# Fitting a nanobody to a ferritin/DPS domain

How can a binder cover a patch of oily side chains while accommodating the charged groups around it? This site on a ferritin/DPS domain-containing protein from Streptomycetaceae poses that problem across a helical surface and a neighboring loop.

Target sequence: MNSPMAAESGCDLMKRLAKDLKLSIAKTQEHADQVASRIAELEAQANPDQSQISALKQALEVLRKKIEDERASLSELEDVISENC

Starting nanobody: QLQLQESGPGLVKPSETLSLTCTVSGGPVLHVVSLNGWIRQPPGKGLEWIGHIDYIGGTEYNPSLENRVTISVDTSKNQFSLKLSSVTAADTAVYYCARARLLNYEIDHRGQGTLVTVSS

The two are predicted to dock like this:
């Protein structure tokens, strides 16, 4: 019975994954903040472009959902690391 | 009730690219503490690990195959795939897609397998 070949221990791979996931969350949060700021700027105009605002609100929702999902995954990963590594 | 199912051509000509897809049902294709991968069994021989891909797209491949192998994920279709280029008769095998625990690489889900024959 053949086991998977691996160049890296499972614990080391999980720790690297956690580091990369934290960076992904931080970058996505920065992007979401920039989009939210842009929406606020557009909404402050005398005659706001509602089509552009609607598109940006859709993009913001996608970014926020990604952050929520990645934070939940990071929490699960950190629990497994703590319990097994 | 996570399930994995292989699909793709059963006959591939020498020098061409073997292309297989694994469709995941009953759960998302990516899970942060799991690896998705491919193994194969040539006729009359043992199982051989081909490679795997992790939650963020990191790959590891069997060194004997690494210059010919690509594993990728399509989250929109809930699938992951194998491409093996420049095939020969030695690549004739039953190919399985599999899901393994990241911690210890133990397989917890596997497809039924699909025979791929390399013949001119």
């Amino acid at each position: 019975m053949n086991s998977p070949m691996a160049a890296e221990s499972g614990c080391d791979l999980m720790k690297r994954l956690a580091k990369d996931l934290k960076l992904s969350i931080a970058k996505t949060q920065e992007h979401a903040d920039q989009v939210a700021s842009r929406i606020a700027e557009l909404e402050a105009q005398a005659n706001p472009d509602q089509s552009q605002i609607s598109a940006l609100k859709q993009a913001l929702e996608v970014l926020r959902k990604k952050i929520e999902d990645e934070r939940a995954s990071l929490s699960e990963l950190e629990d497994v690391i703590s319990e097994n590594c | 009730q996570l399930q994995l199912q292989e699909s793709g051509p059963g006959l591939v000509k020498p020098s061409e690219t073997l292309s297989l897809t694994c469709t995941v049902s009953g759960g998302p294709v990516l899970h942060v503490v799991s690896l998705n991968g491919w193994i194969r069994q040539p006729p009359g021989k043992g199982l051989e690990w081909i490679g795997h891909i992790d939650y963020i797209g990191g790959t590891e491949y069997n060194p004997s195959l690494e210059n010919r192998v690509t594993i990728s994920v399509d989250t929109s279709k809930n699938q992951f795939s194998l491409k093996l280029s420049s095939v020969t008769a030695a690549d004739t095998a039953v190919y399985y897609c599999a899901r393994a625990r990241l911690l210890n690489y133990e397989i917890d889900h596997r497809g039924q397998g699909t025979l791929v024959t390399v013949s001119s």

All structures and binding outcomes here are computed predictions, not experimental measurements. Numbering is sequential along each chain rather than by an antibody scheme. Each round makes substitutions in the baseline, the best nanobody so far, whose binding loops are called CDR1, CDR2 and CDR3.

## Round 1

Q: Can I order V32T+L103H without worrying about losing binding?

A: No, predicted binding drops sharply. In the baseline, CDR1's V32 rests against target S73, E76 and L77, and CDR3's L103 against target M14 and N84. The variant has no reliable placement. Added polarity may spoil the packing, but neither substitution can be blamed alone.

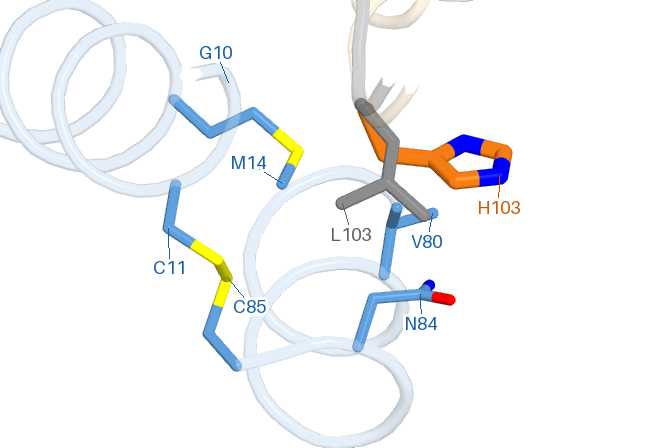
L103H near target M14, V80 and N84, with the old side chain gray, the new one orange and target residues blue. Each close-up shows one of several predicted models, with close polar atoms joined by dashes; a bond that most other predictions lack is treated as absent in the text.

## Round 2

Q: True or false: V33I+L35Y is predicted to bind less tightly than the baseline.

A: True, modelled binding weakens. In CDR1, V33 meets target L77 and V80, while L35 grazes target L13. Enlarging both may crowd the interface, though the variant's position is too uncertain to tell.

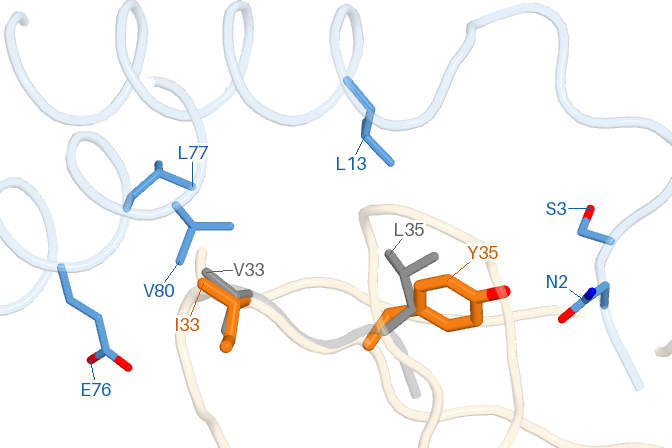
V33I+L35Y with target L13, L77 and V80.

## Round 3

Q: Which word fits predicted binding after I56V: stronger or weaker?

A: Neither; it is computed to be about equal. The shorter CDR2 side chain keeps target L17 but loses D20. New contacts may compensate: binder W49 hydrogen-bonds to the target's N2 backbone, and binder Y55 reaches target L17. The baseline keeps I56.

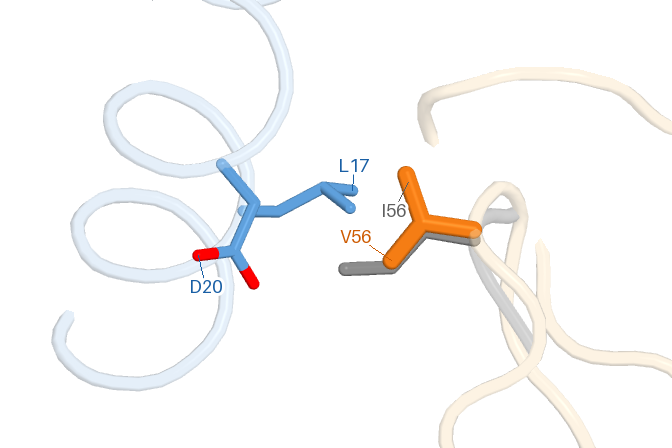
I56V beside target L17 and D20.

## Round 4

Q: What would you expect from H31K?

A: Expect roughly unchanged binding. CDR1's H31 hydrogen-bonds to target E76, which lysine only brushes despite its opposite charge. Binder V33 gains contact with that glutamate, perhaps offsetting the loss. H31 stays.

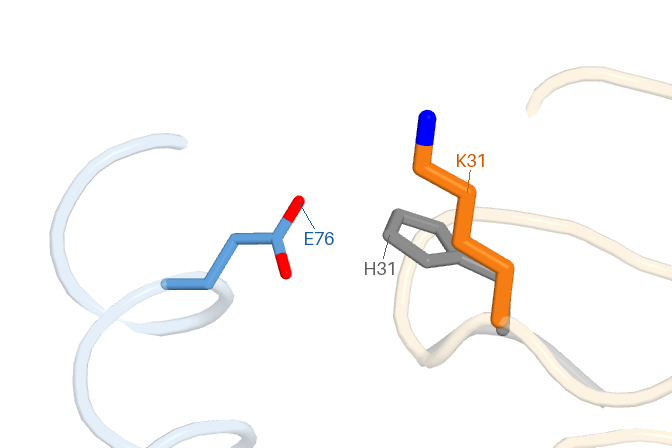
H31K beside target E76.

## Round 5

Q: Is V32F+L103G safe to order if I want to preserve binding?

A: No, a large loss is predicted, and no dependable bound arrangement emerges. Phenylalanine may be too bulky beside target S73 and L77, while glycine removes the side chain that meets target M14 and N84. Either could be responsible.

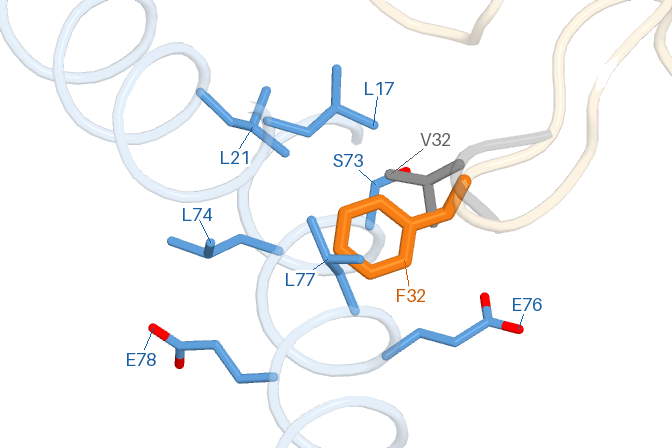
V32F overlaid on the baseline pose, with target S73, E76 and L77.

## Round 6

Q: True or false: Y105H loosens predicted binding.

A: False; modelled binding is roughly equal. CDR3's Y105 lies against target A6 and hydrogen-bonds to the E8 backbone. Histidine only skims target M1, S3, A6 and L13, suggesting that this bond is dispensable. The baseline retains Y105.

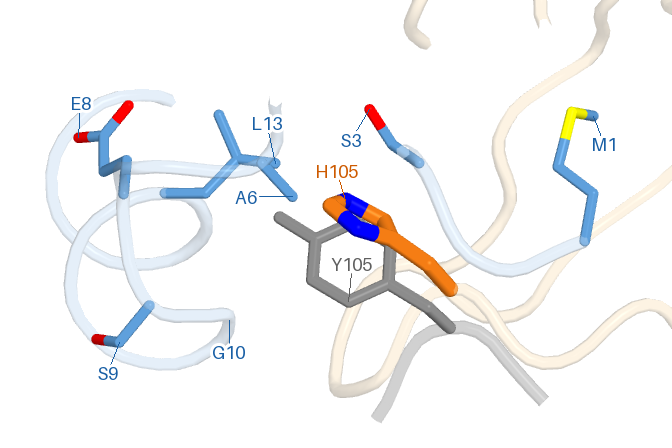
Y105H among target M1, S3, A6, E8 and L13.

## Round 7

Q: Stronger or weaker: which describes H52M+L102K?

A: Much weaker, by prediction, with no trustworthy pose. CDR2's H52 has no consistent target contact in the baseline, whereas CDR3's L102 sits against target L13 and M14. Burying lysine's charge there is plausibly costly, although H52M may contribute.

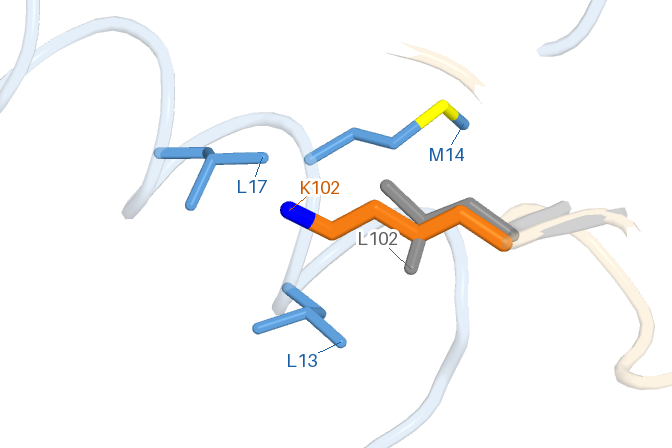
L102K overlaid on the baseline pose, with target L13, M14 and L17.

## Round 8

Q: What should we expect if the binder receives L102V+Y105R?

A: Expect stronger binding; this becomes the baseline. Valine keeps leucine's contacts with target L13 and M14. Arginine, like tyrosine, touches target A6 and hydrogen-bonds to the E8 backbone. These unchanged contacts do not explain the gain.

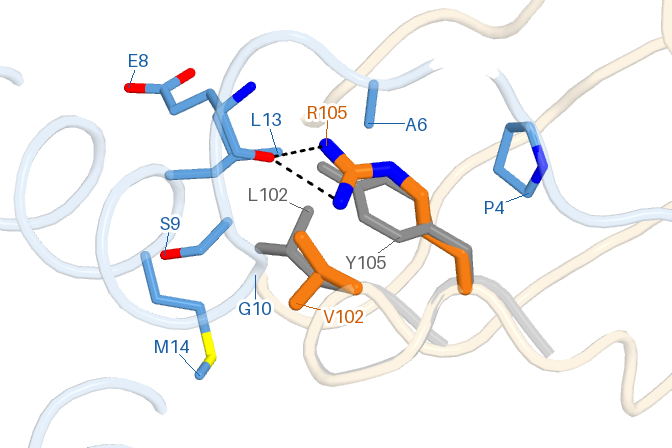
L102V+Y105R with target A6, E8, L13 and M14.

## Round 9

Q: Can I order V32N+V33M without risking binding?

A: No, computed binding falls steeply. The two CDR1 valines together cover target S73, L77 and V80, and the variant cannot be placed confidently. Polar asparagine may suit this surface poorly, or the longer methionine may not fit.

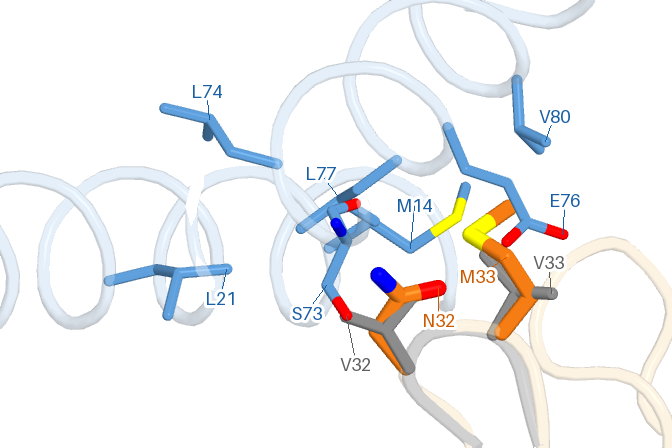
V32N+V33M overlaid on the baseline pose, with target S73, L77 and V80.

## Round 10

Q: True or false: V32Y is expected to bind less tightly than the baseline.

A: True, and the predicted loss is large. Valine fits against target S73 and L77, while tyrosine leaves the binding geometry unresolved. This lone substitution suggests that binder position 32 has little room for an aromatic ring.

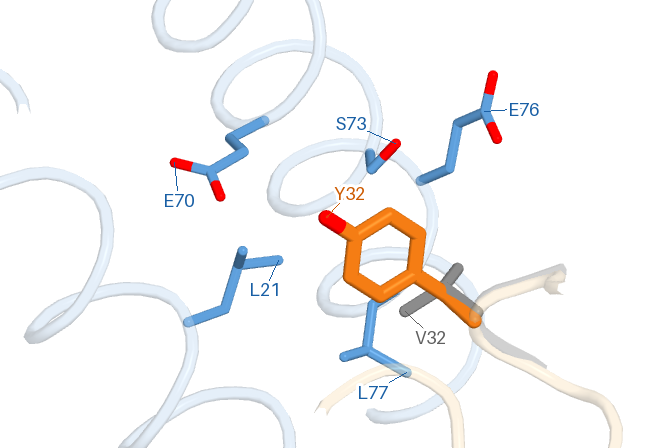
V32Y near target L21, S73, E76 and L77.

## Round 11

Q: Pick the word for L103M+R105H: stronger or weaker?

A: Weaker, in the prediction. Methionine keeps target M14 and N84 and adds C11. Histidine keeps target A6 but loses the E8 backbone bond. Binder L35 and L47 also gain target L13 and M1, respectively, so extra contacts need not help. Since round 6 tolerates histidine, the lost bond is an uncertain explanation.

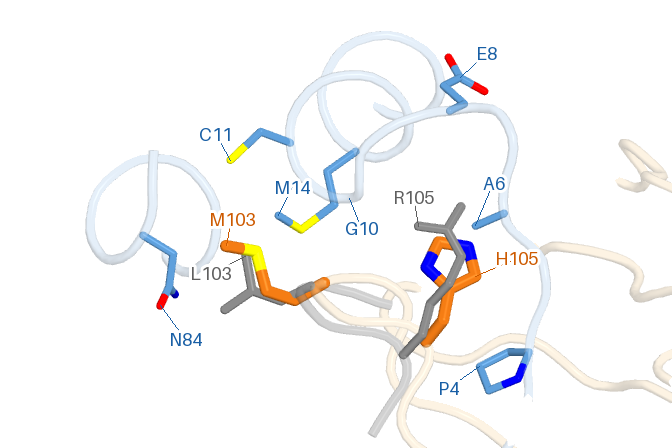
L103M+R105H with target A6, E8, C11, M14 and N84.

## Round 12

Q: What would you expect V102L+R105L to do?

A: Expect little change in binding. Binder L102 covers target L13 and M14 as valine does. Binder L105 trades target A6 and the E8 bond for M5 and L13, while binder E60 gains a salt bridge to target R16. These exchanges may balance, and the baseline stands.

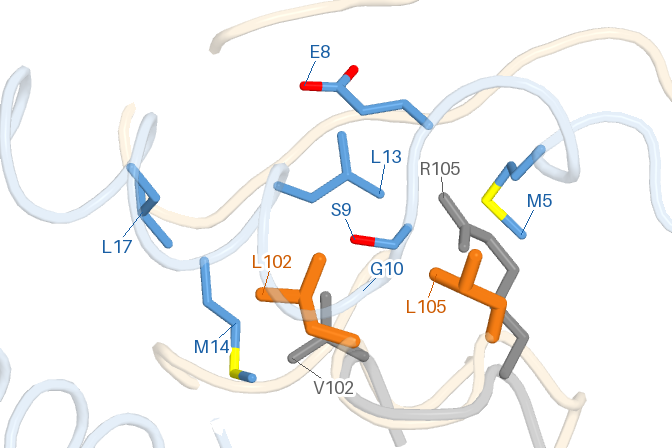
V102L+R105L with target M5, E8, L13 and M14.

## Round 13

Q: Could I order R105Y and still keep binding?

A: Yes, binding is predicted to hold steady. Tyrosine preserves the target A6 contact and E8 backbone bond and adds P4, while binder L47 reaches target M1. Arginine's charge therefore seems unnecessary, though R105 stays in the baseline.

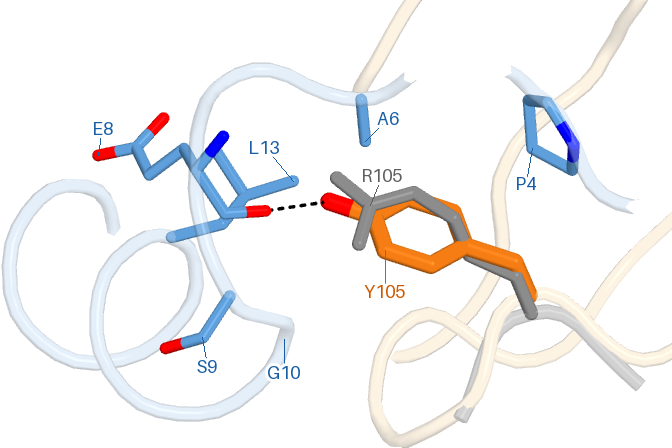
R105Y beside target P4, A6 and E8.

## Round 14

Q: True or false: I56L weakens predicted binding.

A: False; modelled binding tightens, and L56 joins the baseline. This CDR2 residue keeps target L17 and D20 and now reaches L21. Leucine branches farther from the backbone than isoleucine, which may fit it better against the target's leucines.

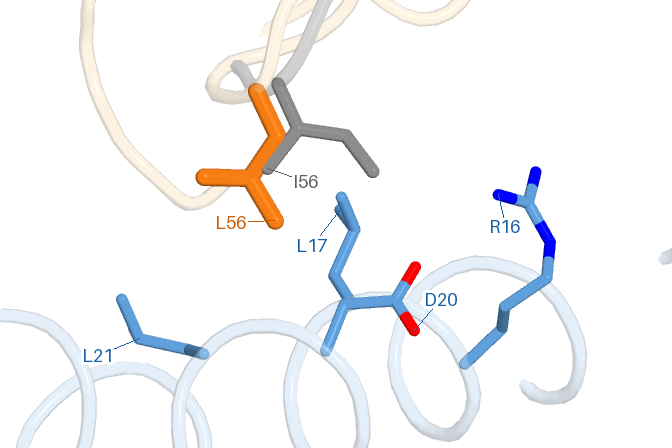
I56L with target L17, D20 and L21.

## Round 15

Q: Is binding stronger or weaker with V102I+L103I?

A: Neither; the prediction is about equal. Binder I102 keeps target L13 and M14 and adds G10, I103 keeps target M14 and N84, and binder L35 gains target L13. This patch seems to tolerate similar branched side chains. Neither substitution is carried forward.

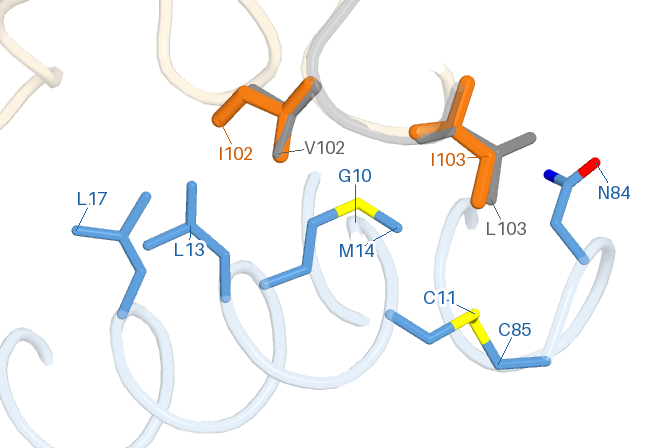
V102I+L103I with target G10, L13, M14 and N84.

## Round 16

Q: What would you expect on applying V33L+R105Y?

A: Expect tighter binding; both enter the baseline. Binder L33 keeps target L77 and V80 and gains E76, which binder V32 releases. Binder Y105 retains hydrogen bonds to the target's M1 and E8 backbones and adds packing against A6 and L13. Binder L35 also meets target L13. Round 13's neutral result for R105Y points toward V33L as the cause, although the baseline differs.

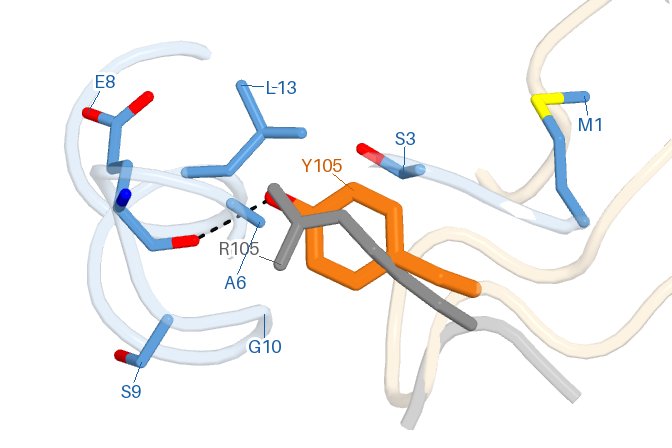
R105Y among target M1, A6, E8 and L13.

## Round 17

Q: Can I order L33F without fear of losing binding?

A: No, predicted binding is far weaker. Phenylalanine touches target E76, L77 and V80 just as leucine does, but binder H31 loses its hydrogen bond to target E76. The ring may displace CDR1, since losing that bond costs little in round 4.

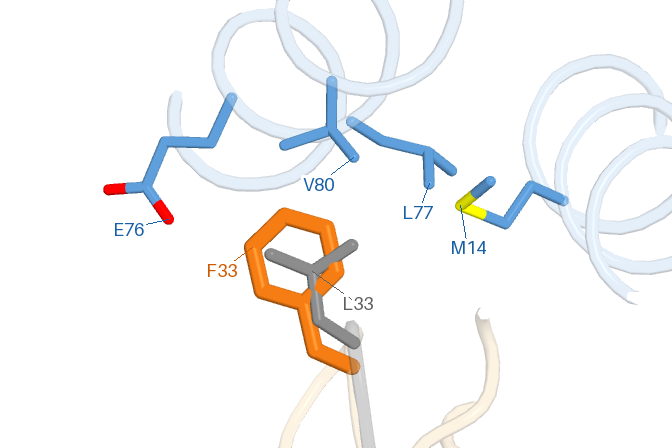
L33F beside target E76, L77 and V80.

## What this target wants

The best design carries V33L+I56L+L102V, with position 105 back at tyrosine. It is predicted to bind far better than the start, with moderate confidence in the modelled interface.

Final nanobody: QLQLQESGPGLVKPSETLSLTCTVSGGPVLHVLSLNGWIRQPPGKGLEWIGHIDYLGGTEYNPSLENRVTISVDTSKNQFSLKLSSVTAADTAVYYCARARVLNYEIDHRGQGTLVTVSS

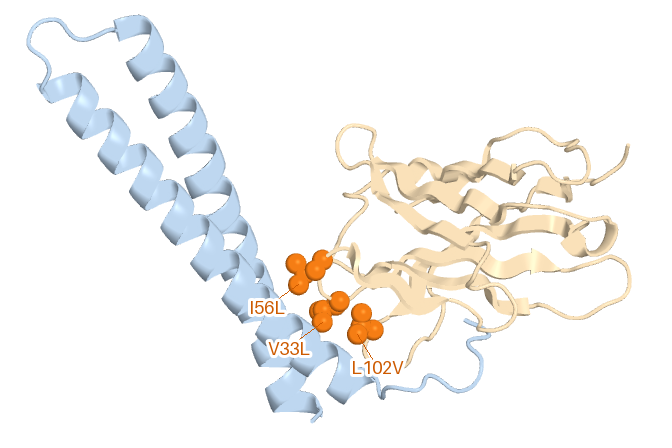
The final complex, with the target pale blue, the binder pale orange and side chains that differ from the start as orange spheres.

The predictions favor branched, nonpolar side chains against the target's helices. In CDR1, that means valine at 32 against target S73 and L77, and leucine at 33 against target E76, L77 and V80. In CDR2, leucine at 56 spans target L17, D20 and L21, while the unvaried binder Y55 hydrogen-bonds to target S73. In CDR3, valine, leucine or isoleucine at 102 covers target L13 and M14, and leucine or isoleucine at 103 meets target M14 and N84. Binder position 105, facing the target's N-terminal loop, is more permissive, with tyrosine and arginine faring alike.

The predictions argue most clearly against aromatic rings at binder positions 32 and 33. They also caution against polar residues at 32, lysine at 102, and histidine or glycine at 103, though that evidence comes only from paired substitutions.